The target is a putative translation initiation inhibitor UK114/IBM1 from Ixodes.

Target sequence: MYISGQLGIISETLSVVPGGIVPETRLALTNLGKILERGRMNYKNVVKCTVYMADINEVAEMNKVFSEFFGEEPPAQVAFQVARLLLDARVAIEAIAVESSD

Starting nanobody, numbered sequentially along the chain: QVKLEESGGGSVQTGGSLRLTCAASGRTSILEAMGWFRQAPGKEREFVSGILLALDESGYADSVKGRFTISRDNAKNTVDLQMNSLKPEDTAIYYCAAGTRIKRGLKIEDFNYWGQGTQVTVSS

This is the structural model for those sequences.
């Protein structure tokens, strides 16, 4: 399952949540979770994340929020700075998820 | 330059339906959003619905949510607004709009191309 880049947007209004990198990361990961649920998966099924950032100096704050969602067995992650994200967002998170197997 | 042309306006009774179409021409590849705004007599122009083109994601004003559906046809560069369960307060001039750079949300100040408007009248 390939999940396109998720922004910290309120889906009804397509507006970026106020407050910067922390609330944007939290909402982007919450939006990711909604897509996983539609595929009958959860965060444990995520094996890789690519994190696109407006400012790489915010990576430590992004990662604090990231760890709240993924806990002890995080997916493989890369994070890097881009010139601009849609809606002038602070973060976008794309993911690969696979079904659980024994 | 981008040019926008609306069609589909008219008069209907309360509870009726209308479909508006906006055709975009010119340098449409520079657009980040297309959408619909409306202006009732004596009121300011307000957001109705819009699409973030790269994401194919749609947003709606609270007053129209559940009654209006925005959609697009990439091949024709058109954006349609299906308006169901129309009410007298939906009476307004409806404007197609497009923006080349959308910042933080679908806000009127980011829309820099506008159509001429089409009248929608909903009678009691």
């Amino acid at each position: 399952m390939y999940i396109s880049g998720q922004l910290g947007i309120i889906s009804e209004t397509l507006s970026v949540v106020p407050g910067g990198i922390v609330p944007e990361t939290r909402l982007a990961l919450t939006n990711l979770g909604k897509i996983l649920e539609r595929g009958r998966m959860n965060y444990k099924n995520v094996v890789k994340c690519t994190v696109y950032m407006a400012d790489i100096n915010e990576v430590a704050e992004m990662n604090k929020v990231f760890s709240e969602f993924f806990g002890e067995e995080p997916p493989a992650q890369v994070a890097f700075q881009v010139a601009r994200l849609l809606l002038d967002a602070r973060v976008a998170i794309e993911a690969i998820a696979v079904e659980s197997s024994d | 330059q981008v040019k926008l042309e609306e069609s589909g306006g008219g008069s209907v009774q309360t509870g009726g339906s209308l479909r508006l179409t906006c055709a975009a021409s010119g340098r449409t590849s520079i657009l980040e959003a297309m959408g619909w705004f409306r202006q009732a007599p004596g009121k300011e122009r307000e957001f109705v619905s819009g699409i973030l083109l790269a994401l194919d994601e749609s947003g709606y004003a609270d007053s129209v949510k559940g009654r209006f559906t925005i959609s697009r046809d990439n091949a024709k560069n058109t954006v349609d607004l299906q308006m169901n369960s129309l009410k007298p307060e939906d009476t307004a001039i409806y404007y197609c709009a497009a923006g080349t750079r959308i910042k933080r949300g679908l806000k009127i100040e980011d829309f820099n191309y506008w159509g001429q408007g089409t009248q929608v009248t909903v009678s009691s």

All structures and binding effects come from computational models of the interface, not from measurement.

The first round evaluates Ser58→Tyr/Ile102→Tyr, and the resulting binder is predicted to be far looser than the starting design. In CDR3, Ile102 originally rests against target Leu87 and hydrogen-bonds to the backbone of target Arg84, while Ser58 in CDR2 only grazes the target. The aromatic rings may be too bulky, but the variant cannot be placed reliably.

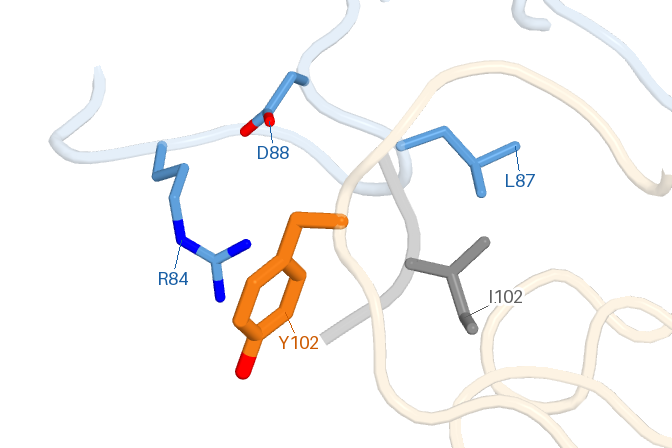
Ile102→Tyr near target Arg84, Leu87 and Asp88, with the old side chain gray, the new one orange and target residues blue. Only one of the repeated predictions is pictured each time, with dashes for its possible hydrogen bonds; the text counts only contacts that most of the models share.

The Leu52→Arg/Ile102→Val variant loses much of its predicted affinity. Leu52 in CDR2 lies against target Leu14 and Leu87, a nonpolar surface likely to resist a charge, and valine shortens the other side chain touching Leu87. No dependable pose emerges to separate these effects.

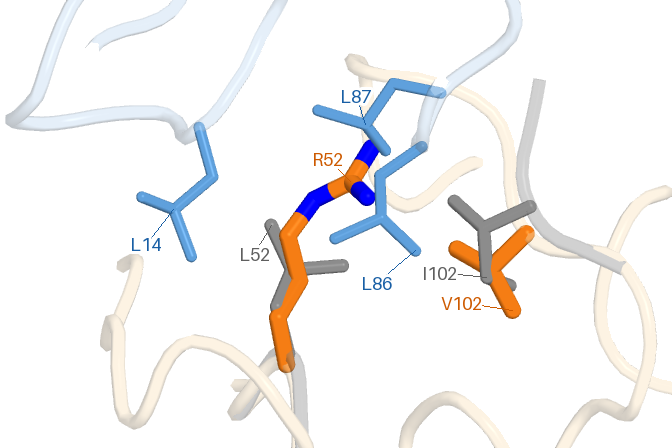
Leu52→Arg/Ile102→Val overlaid on the earlier pose, near target Leu14, Leu86 and Leu87.

For Leu52→Glu/Arg104→Pro, the computed effect on binding is strongly unfavorable. Arg104 in CDR3 forms a salt bridge with target Glu24 and hydrogen bonds with the backbones of target Val16, Leu87 and Asp88. Proline has neither its charge nor its backbone NH, and glutamate again puts a charge at position 52. The variant's placement is unresolved.

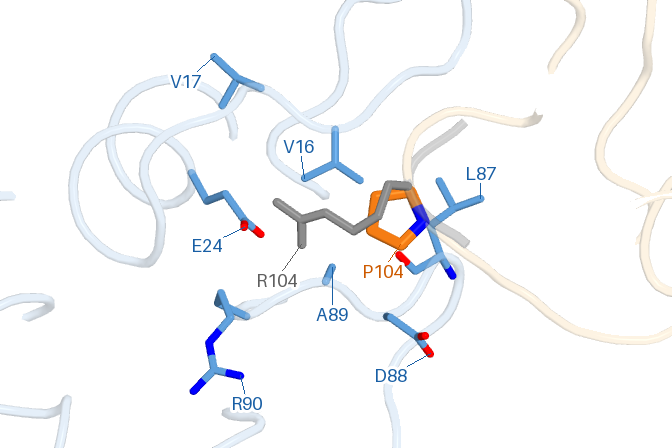
Arg104→Pro overlaid on the earlier pose, near target Val16, Glu24, Leu87 and Asp88.

Should the binder carry Leu52→Ile/Arg101→Phe/Gly105→Arg, its affinity is expected to rise. In CDR3, Phe101 keeps contact with target Arg84 without confronting it with a like charge, a relief that may outweigh the lost salt bridge to target Asp88. Arg105 settles against target Ser15, which glycine only brushed, while Ile52 touches the target leucines more lightly. No single substitution can be credited, and all three enter the running best.

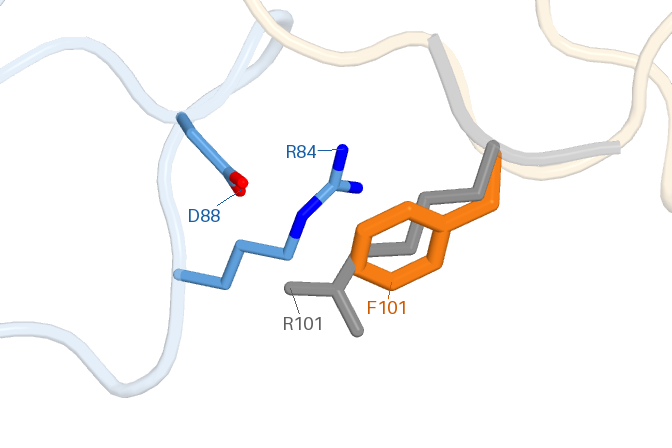
Arg101→Phe beside target Arg84 and Asp88.

Relative to the running best, Glu57→Arg/Gly59→Ser/Leu106→Thr makes a far poorer binder in the model. Glu57 in CDR2 and Leu106 in CDR3 both lean on target Leu14, with Gly59 close by. A charge reversal and added hydroxyls may disturb this cluster, though the new contacts cannot be determined.

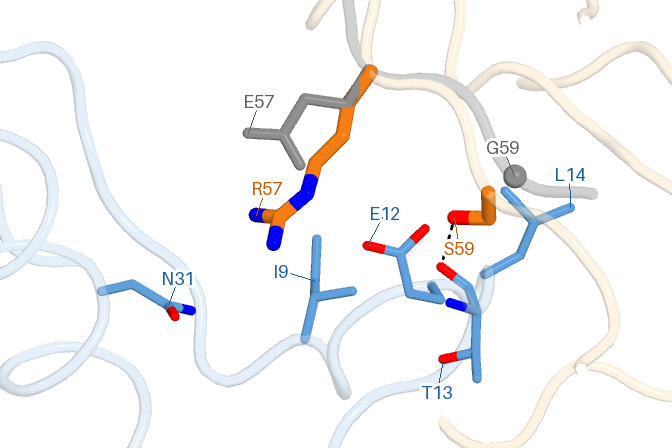
Gly59→Ser/Glu57→Arg near target Ile9, Glu12, Thr13 and Leu14.

The next round evaluates Ile52→Lys/Leu55→Phe/Gly59→Leu, and predicted binding is far looser. Lysine brings a charge toward the target leucines, phenylalanine enlarges the CDR2 side chain that meets target Leu86, and leucine adds bulk where there was none. Without a trustworthy pose, any of these could be responsible.

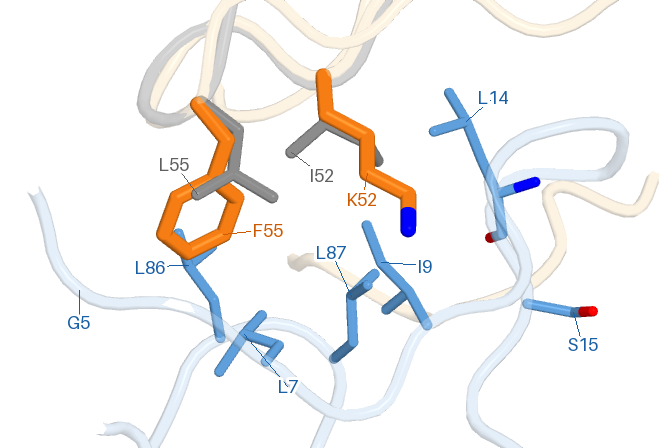
Leu55→Phe/Ile52→Lys overlaid on the earlier pose, near target Leu14, Leu86 and Leu87.

The Gly50→Leu/Ser58→Met variant loses predicted affinity. Leu50 in CDR2 makes fuller contact with target Leu14 than glycine did, and Glu57 reaches target Ile9. However, Met58 stays as peripheral as serine, and Arg105 leaves target Ser15. These contacts do not clearly explain the decline.

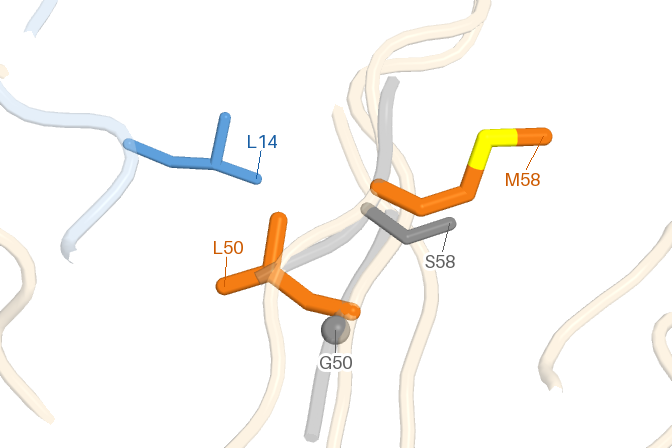
Ser58→Met/Gly50→Leu beside target Leu14.

With Leu55→Lys/Ser58→Phe/Gly59→Lys, the computed effect is strongly unfavorable. Lys55 replaces a hydrophobic partner of target Leu86 with a charged one, and two small residues near target Leu14 become large. Crowding and the cost of burying charge are plausible causes, but the binding mode is uncertain.

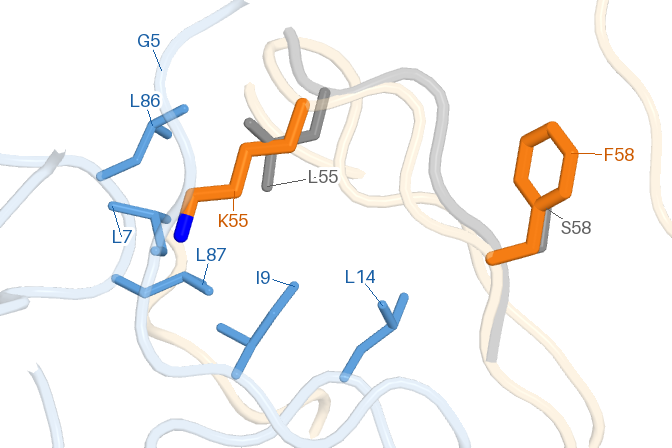
Leu55→Lys/Ser58→Phe overlaid on the earlier pose, near target Leu14, Leu86 and Leu87.

Should the binder carry Ile102→Val/Arg104→His/Leu106→Phe, its affinity is expected to fall sharply. Histidine is shorter than arginine and mostly neutral, so it is unlikely to preserve the bridge to target Glu24. The other substitutions reshape side chains that meet target Leu87 and Leu14. The model finds no convincing arrangement.

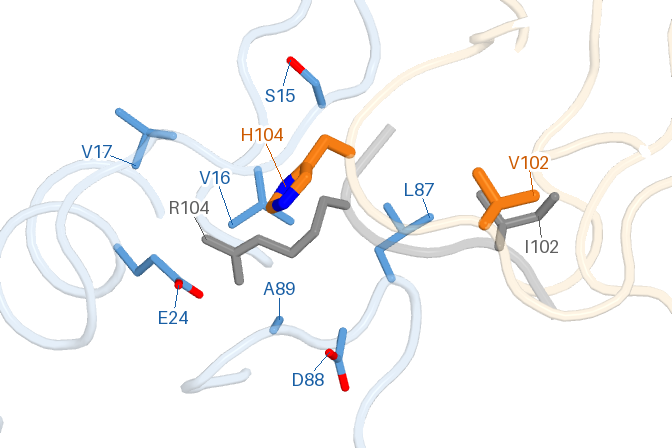
Arg104→His/Ile102→Val near target Val16, Glu24, Leu87 and Asp88.

Relative to the running best, Ser58→Val/Ile102→Leu gives a poorer predicted binder. Leu102 retains the backbone hydrogen bond to target Arg84 but loses contact with target Leu87, suggesting that shape matters as well as hydrophobicity. Val58 remains marginal. Leu106 gains a backbone hydrogen bond to target Ser15, but Arg105 loses its contact there, and Arg104 now lies against the like-charged target Arg90.

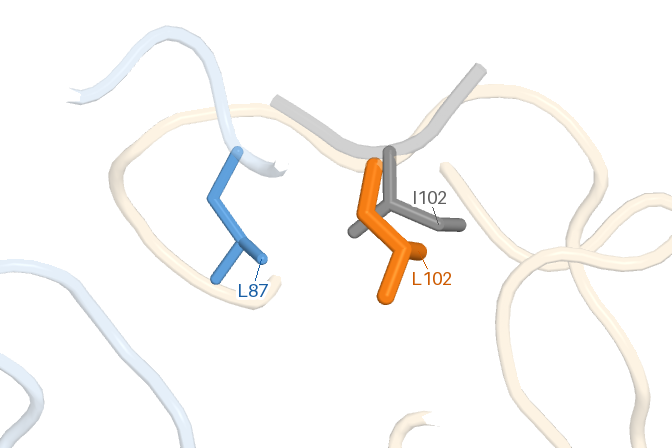
Ile102→Leu beside target Leu87.

Next comes Ala54→Tyr/Gly59→Asn/Arg104→Val, and the resulting binder is modelled as far looser. Valine cannot supply the salt bridge to target Glu24. Both CDR2 substitutions enlarge residues that only skim the target, Ala54 at Leu86 and Gly59 at Glu12 and Leu14. The variant has no well-defined position on the target.

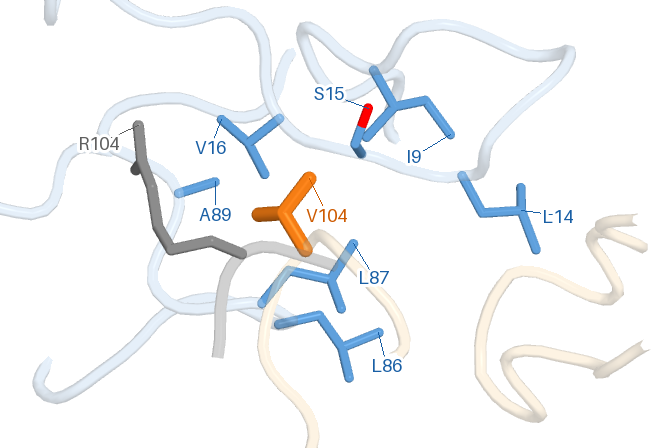
Arg104→Val overlaid on the earlier pose, near target Val16, Leu87 and Ala89.

The Ser58→Gly/Phe101→Leu/Arg105→Gly variant gains predicted affinity. Leu101 maintains the uncharged contact with target Arg84. Position 105 returns to glycine and gives up its close contact with target Ser15, which is evidently dispensable. Gly58 touches the target only lightly and may let CDR2 relax, but the contacts offer no clear cause. This variant becomes the running best.

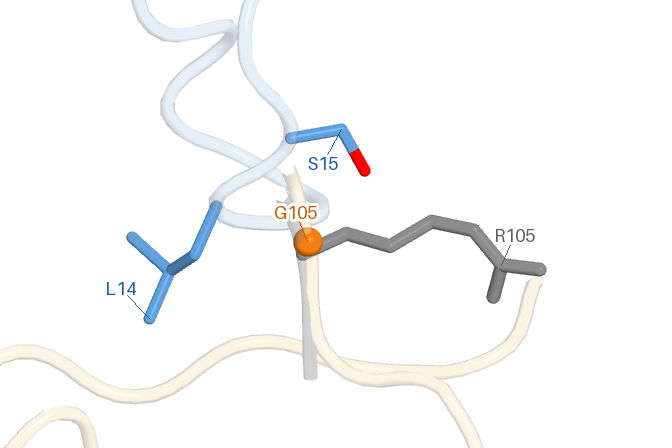
Arg105→Gly beside target Leu14 and Ser15.

For Gly59→Ala/Leu101→Val, the computed effect is favorable. The methyl group of Ala59 fits against target Thr13 and Leu14, which glycine scarcely reached, while Val101 draws back from target Arg84. The new fit may compensate for two losses, the backbone hydrogen bond from framework Tyr60 to target Glu12 and the contact of Leu106 with target Leu14. Both substitutions are carried forward, their individual effects unresolved.

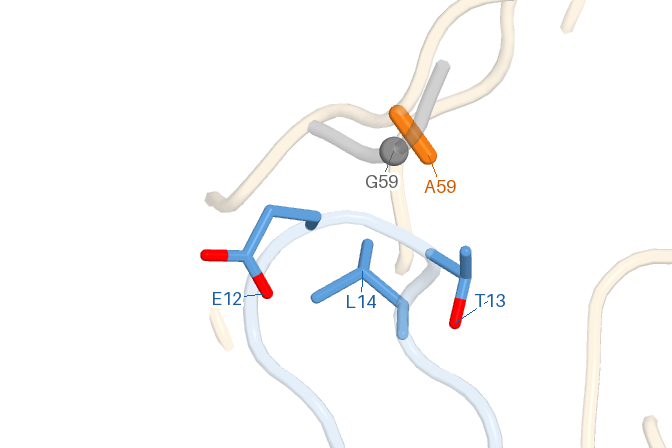
Gly59→Ala beside target Glu12, Thr13 and Leu14.

Should the binder carry Ile52→Lys/Leu55→Ile/Ile102→Thr, its affinity is expected to drop steeply. These positions cover target Leu14, Leu86 and Leu87, respectively. Adding a charge, a shifted branch and a hydroxyl probably spoils the hydrophobic match, although the pose is too uncertain to confirm this.

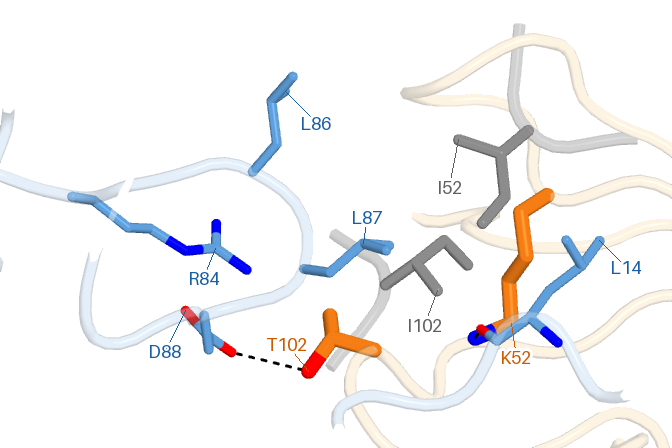
Ile102→Thr/Ile52→Lys near target Leu14, Arg84, Leu86 and Leu87.

Relative to the running best, Glu32→Arg/Gly58→Thr/Ala59→Glu makes a far poorer predicted binder. Glu32 in CDR1 forms a salt bridge with target Arg84 and touches target Leu86, so arginine could turn attraction into repulsion. Glu59 replaces the methyl group beside target Leu14 with a charged side chain, and Thr58 restricts a flexible position. No reliable complex results.

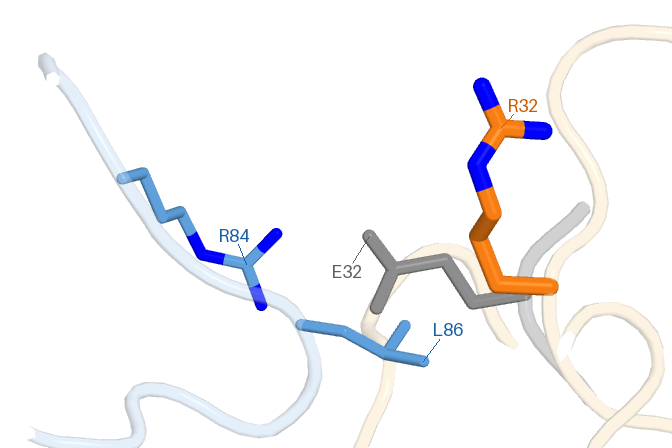
Glu32→Arg overlaid on the earlier pose, near target Arg84 and Leu86.

The following round evaluates Ala54→Ile/Gly58→Pro/Ile102→Thr, and predicted binding is far looser. Ile54 gains a fuller contact with target Leu86, and Pro58 remains marginal. Thr102, however, loses the backbone hydrogen bond to target Arg84 and most contact with target Leu87. CDR3 appears to slip, with Val101 reaching target Leu87 and Lys103 taking over the contacts of Arg104 with target Val16. Ala59 also leaves target Thr13.

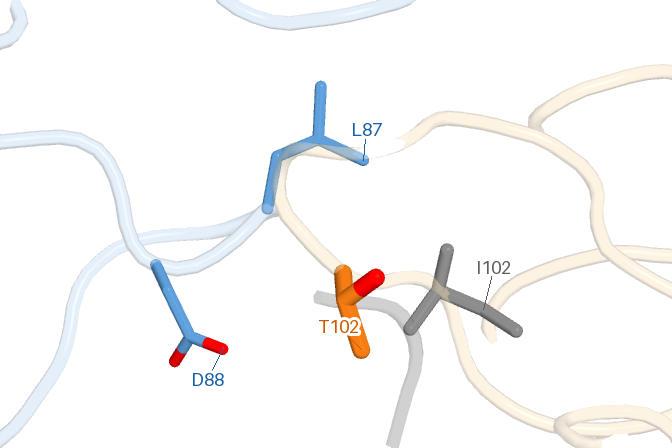
Ile102→Thr beside target Leu87 and Asp88.

The best design overall carries Leu52→Ile/Ser58→Gly/Gly59→Ala/Arg101→Val. It is predicted to bind far better than the starting nanobody, and its modelled interface is moderately confident.

Final sequence: QVKLEESGGGSVQTGGSLRLTCAASGRTSILEAMGWFRQAPGKEREFVSGIILALDEGAYADSVKGRFTISRDNAKNTVDLQMNSLKPEDTAIYYCAAGTVIKRGLKIEDFNYWGQGTQVTVSS

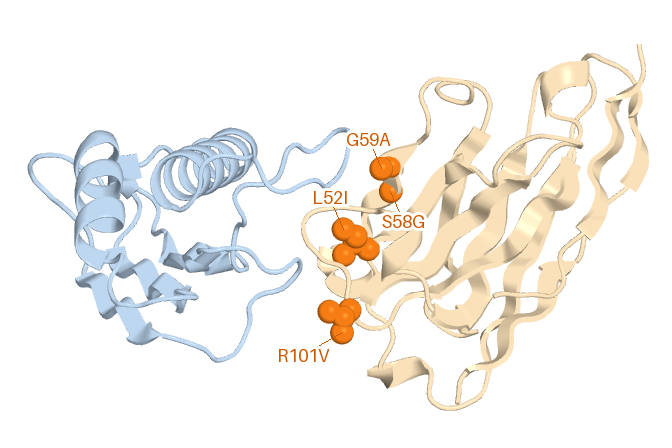
The final complex, with the target pale blue, the binder pale orange and side chains that differ from the start as orange spheres.

The predictions favor a binder that covers the target's loop leucines with aliphatic side chains: Ile52 at Leu14, Leu55 at Leu86, Ile102 at Leu87, and Ala59 against Thr13 and Leu14. Binder Glu57 also rests on target Leu14. Around this patch, they favor complementary charges, with binder Glu32 facing target Arg84 and binder Arg104 reaching target Glu24 while hydrogen-bonding to the target backbone. Glycine at binder position 58 and an uncharged residue at 101 accompany the best predicted binding.

The predictions disfavor charge at binder positions 52 and 55, polar or bulky residues at 59, side chains larger than serine at 58, and every replacement tried for Ile102 or Arg104. Because each round changes several residues, these preferences are inferred from combinations rather than established one position at a time.